The target is dihydrofolate reductase from an FCB group bacterium, with the sequence: MKISLIAALNEQHVIGRAGGMPWHYKADMQHFMSTTMGAPCVMGRKTYESFPRRPLPGRLNLVLTRQEQYELAEGALRFDDLDGALEHCRNLPCETVYICGGQGVYEQALTVANQLILTHVPDVVDDGDTYFPVWSAEEWKIVDVREEDGLRYLTYERVTSISS

The starting design is a 73-residue minibinder: GFENLDYSIIKNREQAINFLIYHIEVFDYVPEEIVEKLADKLEKKEYELFLKAKNKLSEEEKKEFFKELKKLQ

Structure prediction before any mutation:
């Protein structure tokens, strides 16, 4: 099973401001939908609540919260933590699980992920309050680059060993 | 693409409508093929309306489309 982080971030590593994204790019929304459709998506409670349509249609939504009574519509499941959600996904007929945020979930998932699918946006945000974790260029290799409409779409894969 | 999507994950009318709305919101249209795959979950008037969104809609056309859809619900 591949564990893939998907995010949009700027050069400051900002991913959020005041409970939402500080930008709106339709092309990035199209990229997110095309990439994740039909796959399980793991997200924190605040990220789930930030979606204008929830659960995300056509995808199993795995929402991380310790609120046992948290109400979810059909198409979403609640888990206490990332390990429980990932274990559930290992029992699904899926090739990839997408980690969709927020900051705390990305931080935990980065340690076990195989892939990063990152949209680099040109925006500068002075009042960002949530950030994507810093990753090591020695641990991650760029395997795809696409530039379109002022956005850079980079795919990274984890290097299993240093071939030195 | 959505050609390889397992549409059995869309189990009822509410989920089918939400998927089709979402596709139109994100891509400004929905392929006729997708509407046909979900047709058995739609009422006749809903099916006919979604077929009108097979070509890209302007922002104004989307507003009018969703206004008409609300009248059917």
């Amino acid at each position: 099973m591949k564990i893939s982080l998907i995010a949009a971030l700027n050069e400051q590593h900002v991913i959020g401001r005041a409970g939402g994204m500080p930008w709106h790019y339709k092309a990035d929304m199209q990229h997110f939908m095309s990439t994740t459709m039909g796959a399980p998506c793991v997200m924190g409670r605040k990220t789930y609540e930030s979606f204008p349509r929830r659960p995300l249609p056509g995808r199993l939504n795995l929402v991380l919260t310790r609120q046992e009574q948290y109400e979810l519509a059909e198409g979403a499941l609640r888990f206490d933590d990332l390990d429980g959600a990932l274990e559930h996904c290992r029992n699904l007929p899926c090739e990839t699980v997408y980690i969709c945020g927020g900051q705390g979930v990305y931080e935990q998932a980065l340690t076990v992920a195989n892939q990063l699918i990152l949209t680099h946006v040109p925006d500068v945000v002075d009042d960002g309050d949530t950030y994507f974790p810093v990753w090591s260029a020695e641990e991650w290799k760029i395997v795809d680059v696409r530039e379109e409409d002022g956005l850079r779409y980079l795919t990274y894969e984890r290097v299993t060993s240093i071939s030195s | 693409g959505f050609e390889n999507l397992d549409y059995s994950i869309i189990k009822n009318r509410e989920q089918a409508i939400n998927f089709l709305i979402y596709h139109i919101e994100v891509f400004d249209y929905v392929p006729e093929e997708i509407v046909e795959k979900l047709a058995d979950k739609l009422e006749k008037k809903e099916y006919e309306l979604f077929l009108k969104a097979k070509n890209k809609l302007s922002e104004e056309e989307k507003k009018e489309f969703f206004k008409e859809l609300k009248k059917l619900q």

The site spans a helix of the target, carrying K26, M29, Q30, M33 and S34, and loops that supply M37, G38, R53, P57, G58 and R59. It offers a largely nonpolar surface bordered by positive charges. The binder meets it with its N-terminal loop and first helix, while its D28 and E59 reach the target's K26. All structures and changes in binding described here come from computation, with nothing measured. Replacements always refer to the binder, and each round is built on the running best and compared with it.

Round 1 makes the replacement Y22E in the first helix, where the tyrosine lies against the target's M33, R53, P57 and R59 and hydrogen-bonds to R59. The variant scores far above the starting design and becomes the running best. The glutamate still touches M33 and P57 and now forms a salt bridge with R59. A charged partner probably suits this arginine better than a neutral hydroxyl does.

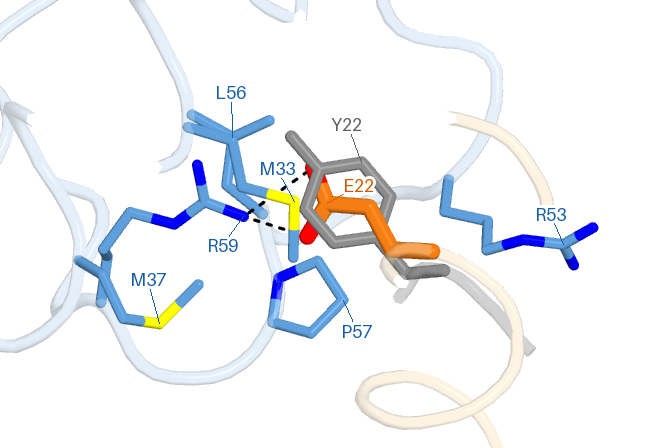
Y22E beside the target's M33, R53, P57 and R59, with the old side chain in gray, the new one in orange and target residues in blue. The close-ups each come from a single predicted structure, whose polar contacts are dashed; the description keeps to bonds found in a majority of the models.

Round 2 combines L5F, D28G and N55K, all in loops. L5 rests on the target's M37, D28 pairs with its K26, and N55 has no lasting contact. Computed binding goes down sharply, and the set is discarded. F5 extends from M37 to G38 and G58, while neither G28 nor K55 engages the target. Losing the salt bridge is a plausible cause, although the other replacements may share the responsibility.

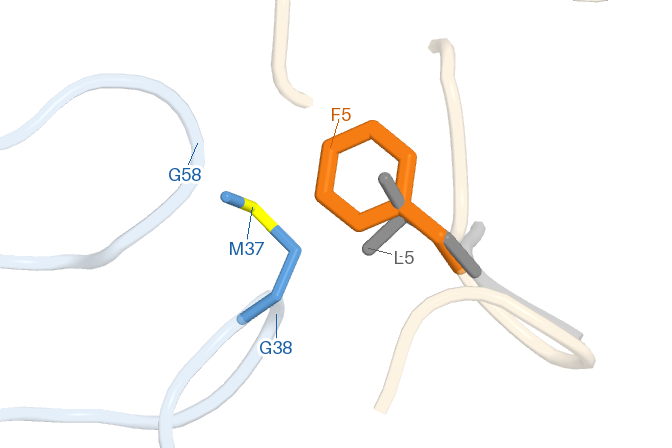
L5F with the target's M37, G38 and G58.

Round 3 tests E59Y in the fourth helix, where the glutamate forms a salt bridge with the target's K26. The variant is predicted to bind much worse and is not kept. The tyrosine finds no stable partner, and the binder adopts a different pose. This suggests that the charge pair helps to orient the binder.

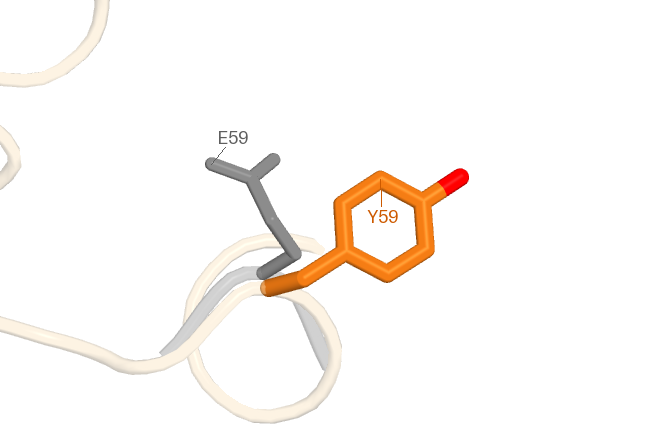
E59Y, with the old binder laid onto the new pose and no target residue near enough to draw.

Round 4 brings together I21T, H23L and E25W. In the running best, I21 leans on the target's R53, H23 on M33, and E25 makes a salt bridge with R53. The combination scores far below it and is dropped. T21 and L23 keep the same partners, but W25 only grazes K26 and R53. The binder's E22 switches from R59 to R53, and its F2 leaves M33. Removing one acid may have drawn the other away from R59, though no replacement is tested separately.

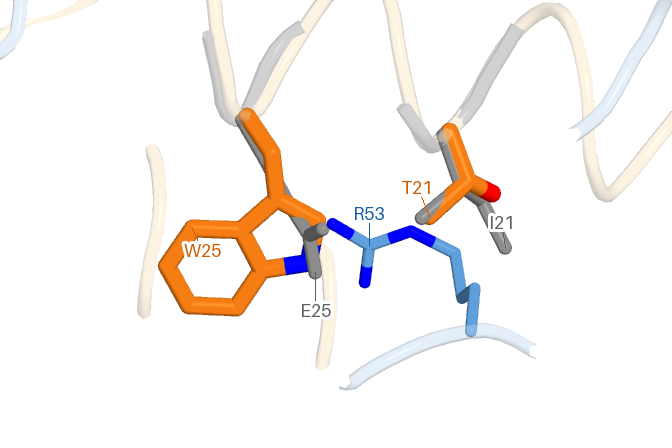
E25W and I21T next to the target's R53.

Round 5 introduces G1S, I10F and F27Y. G1 and I10 only brush the target's S34 and G58, respectively, while F27 sits against Q30 and M33. Computed binding goes up, and all three replacements enter the running best. S1 makes no persistent contact, F10 settles on G58, and Y27 stays on Q30 and hydrogen-bonds to its backbone. The binder's F19 also trades P57 for M33. Glycine leaves backbone exposed for a ring to cover, and tyrosine adds a hydrogen-bond donor, so either could help, but the gain belongs to the set.

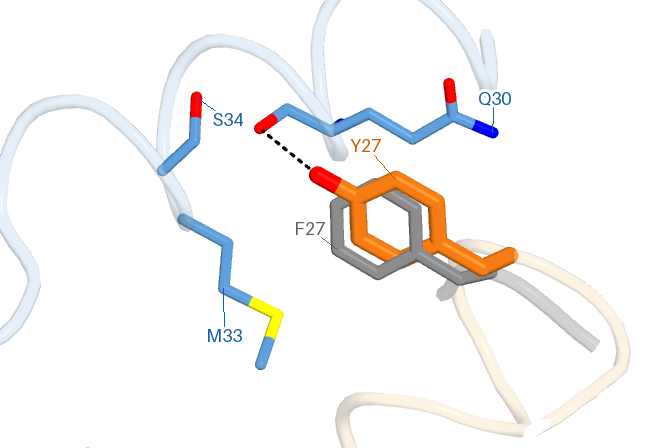
F27Y with the target's Q30, M33 and S34.

Round 6 tries I21E, at the isoleucine that leans on the target's R53. The variant is predicted to bind worse, so the isoleucine stays. E21 keeps the contact and adds a salt bridge with R53, while the binder's H23 loses touch with M33. An exposed charge pair may not repay the cost of shedding water and giving up a nonpolar side chain.

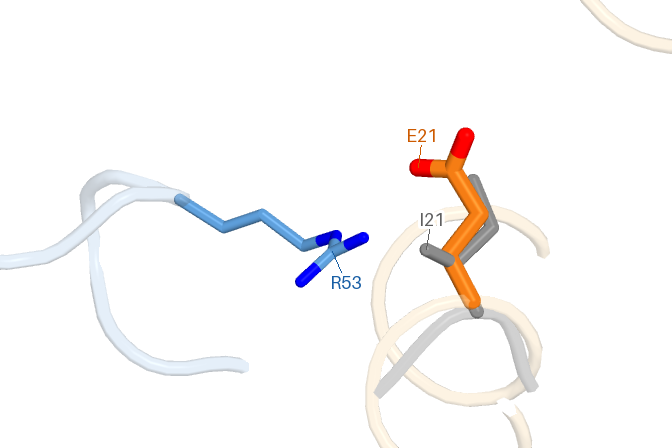
I21E beside the target's R53.

Round 7 makes the replacement I17V, at a position in the first helix with no regular target contact. The variant scores about level with the running best, which is retained. The valine is likewise uninvolved, as might be expected when one methyl group is removed away from the interface. Elsewhere, the binder's E14 approaches the like-charged E74 of the target, and Y27 loses its hydrogen bond to Q30, without evident net cost.

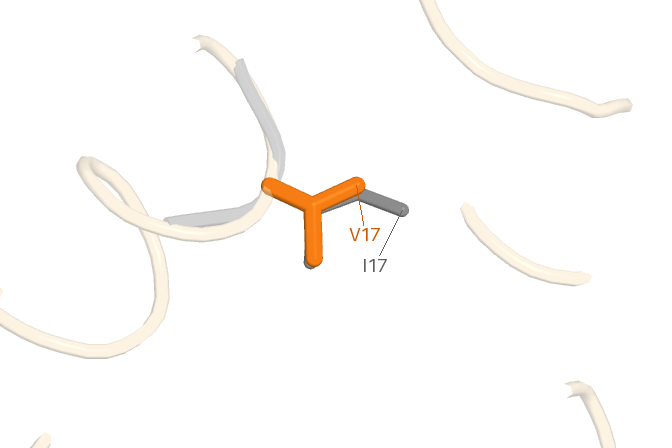
I17V, with no target residue within drawing range.

Round 8 examines Y27R, where the tyrosine lies on the target's Q30 and bonds to its backbone. Computed binding goes down, and the replacement is rejected. The arginine still touches Q30 but lacks the hydrogen bond. Since that bond also lapsed in round 7 with little effect, the cause may instead be the loss of the ring, or added positive charge at an already basic site.

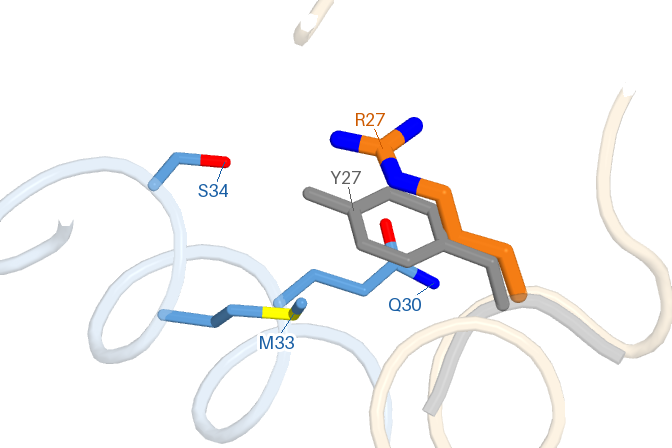
Y27R with the target's Q30, M33 and S34.

Round 9 tests Q73N at the binder's C-terminus, which has no sustained contact with the target. Predicted binding is essentially unchanged, and the running best stands. The asparagine also stays clear, so shortening this amide probably matters little. The binder's E14 again comes near the target's E74.

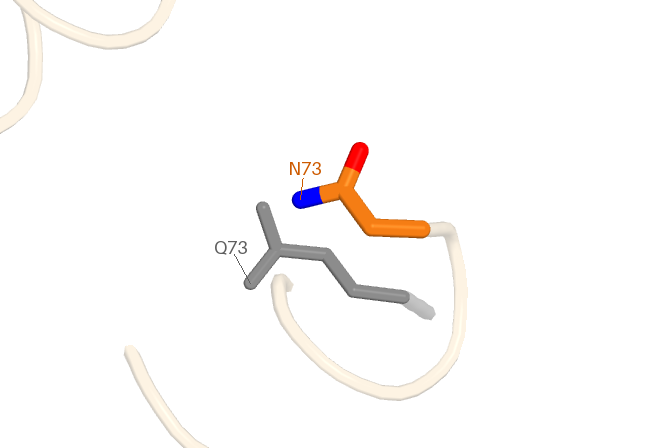
Q73N, with no target residue close enough to appear.

Round 10 makes the replacement V26D. The valine nestles among the target's M29, Q30 and M33, and its backbone hydrogen-bonds to Q30. The variant scores far below the running best and is set aside. It cannot be placed reliably on the target, so its contacts are unknown. Burying a carboxylate between methionines is likely to be costly, since they cannot replace the water it gives up.

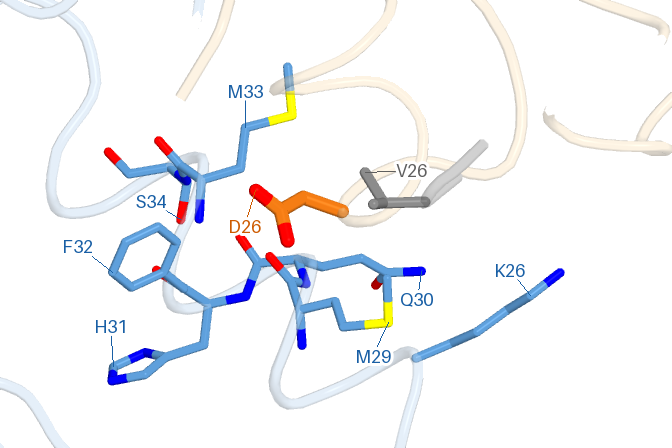
V26D laid onto the earlier design's pose, with the target's M29, Q30, M33 and their neighbors.

Round 11 combines F19L, I21V and E25K. F19 covers the target's M33 and M37, I21 meets R53, and E25 by now only skims K26 and R53. Predicted binding is much worse, and none of the three is kept. No dependable pose emerges. Two nonpolar side chains shrink while a positive charge appears near lysine and arginine, and any of these changes could contribute.

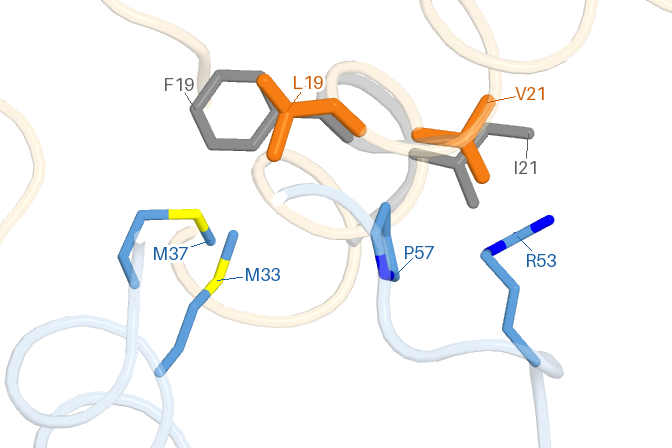
F19L and I21V with the target's M33, M37, R53 and P57.

Round 12 joins N18F, E22H and Y27S. N18 rests against the target's P57, E22 touches M33 and pairs with R59, and Y27 holds Q30. Computed binding goes down steeply, leaving the running best in place. The variant's position on the target is uncertain. Removing the acid that helped in round 1 is a likely factor, but the added bulk at 18 and the lost ring at 27 cannot be separated from it.

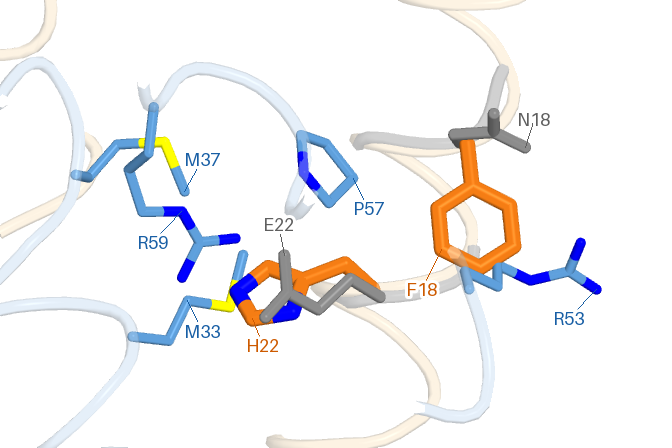
N18F and E22H laid onto the earlier design's pose, near the target's M33, R53, P57 and R59.

Round 13 tries L5E, at the loop leucine resting on the target's M37. The variant is predicted to bind far worse and is abandoned. E5 still touches M37, which the binder's I9 and F10 now also reach. Its Q15 gains a hydrogen bond to the backbone of G58, while Y27 loses its bond to Q30. The added contacts apparently fail to offset placing a charge against methionine.

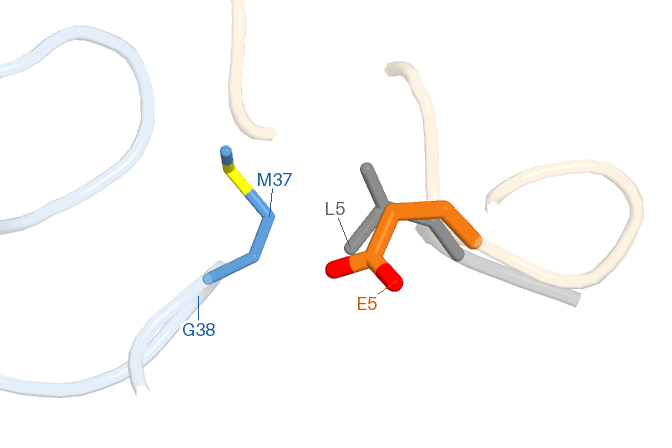
L5E with the target's M37 and G38.

Round 14 groups F2I, F19M and Y27R. F2 spans the target's M33, S34 and M37, F19 covers both methionines, and Y27 engages Q30. Together they score far below the running best and are not carried forward. I2 and M19 keep M37 but lose M33, while R27 touches Q30 and M33. New backbone hydrogen bonds join the binder's I2 to S34 and S1 to M37. Y27R was unfavorable alone, and stripping two rings from M33 plausibly deepens the loss.

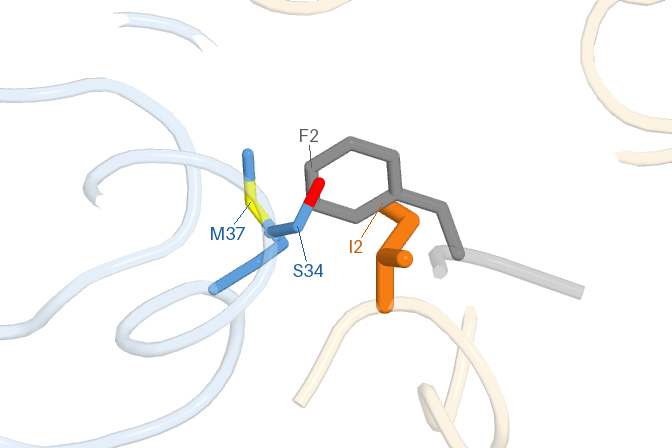
F2I beside the target's S34 and M37, with the old binder laid onto the new pose.

Round 15 applies F2H, E25Q and E59L. F2 lies across the target's M33, S34 and M37, E25 is at the fringe of K26 and R53, and E59 pairs with K26. Computed binding goes down by a wide margin, and the set is rejected. H2 keeps the methionines but leaves S34, Q25 remains marginal, and L59 has no partner. The broken salt bridge echoes round 3, although a more polar ring on the methionines may also count.

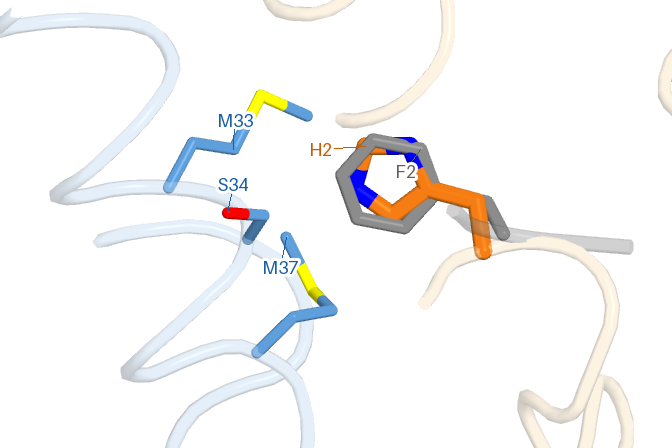
F2H with the target's M33, S34 and M37.

Round 16 combines Q15E, F19R and E25P in the first helix. Q15 makes no consistent contact, F19 sits on the target's M33 and M37, and E25 lightly touches K26 and R53. The variant is predicted to bind much worse and goes no further. Its pose is too uncertain to interpret. A charge on the methionines and a proline within the helix are both credible explanations.

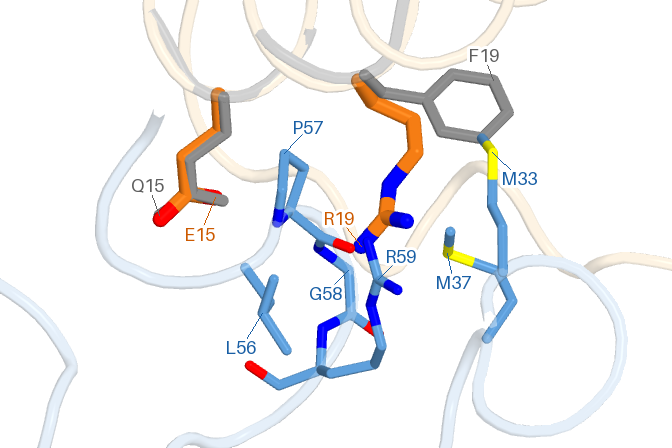
F19R and Q15E laid onto the earlier design's pose, near the target's M33, M37, P57 and G58.

Round 17 makes the replacement F19P, again at the ring covering the target's M33 and M37. It scores far below the running best, and the phenylalanine is retained. P19 leaves both methionines for P57. The binder's N-terminal loop rearranges: S1 makes backbone hydrogen bonds with S34 and M37, L5 reaches G58, F2 leaves S34 and I9 leaves G58. Proline probably both uncovers nonpolar surface and strains the helix, as it has no backbone NH to donate.

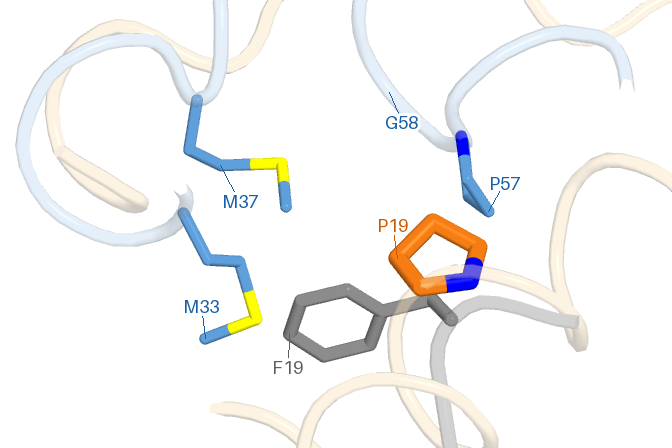
F19P with the target's M33, M37, P57 and G58.

The best design overall is that of round 5, carrying G1S, I10F, Y22E and F27Y. It is predicted to bind far better than the starting design, with a confidently modelled interface. Its sequence is: SFENLDYSIFKNREQAINFLIEHIEVYDYVPEEIVEKLADKLEKKEYELFLKAKNKLSEEEKKEFFKELKKLQ

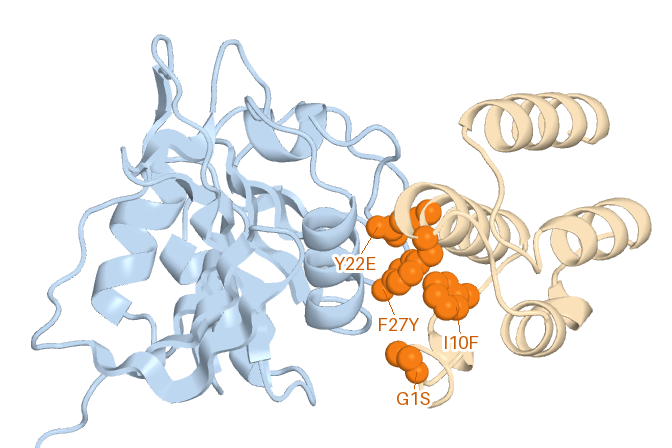
The final complex, with the target in pale blue, the binder in pale orange and side chains that differ from the start as orange spheres.

For this target, the predictions favor nonpolar cover over the methionines, flanked by well-placed acids. The binder's V26 sits among M29, Q30 and M33, while F2, L5 and F19 cover the surface around M33 and M37, and I9 and F10 lie on G58. Single replacements support keeping positions 5 and 26 nonpolar and a ring at 19, whereas the evidence for phenylalanine at 2 and 10 comes only from combinations. Isoleucine is preferred to glutamate at 21, against R53, and tyrosine to arginine at 27, against Q30.

Among the charges, the best supported are the binder's E22, paired with the target's R59, and E59, paired with K26. D28 also pairs with K26 and may be worth preserving. Conservative changes at 17 and 73 appear neutral. The predictions argue against acids facing the methionines, proline in the first helix and loss of the established pairs with R59 and K26. They also caution against judging a design by its new contacts, since several variants gain a salt bridge or hydrogen bonds and are still predicted to bind worse.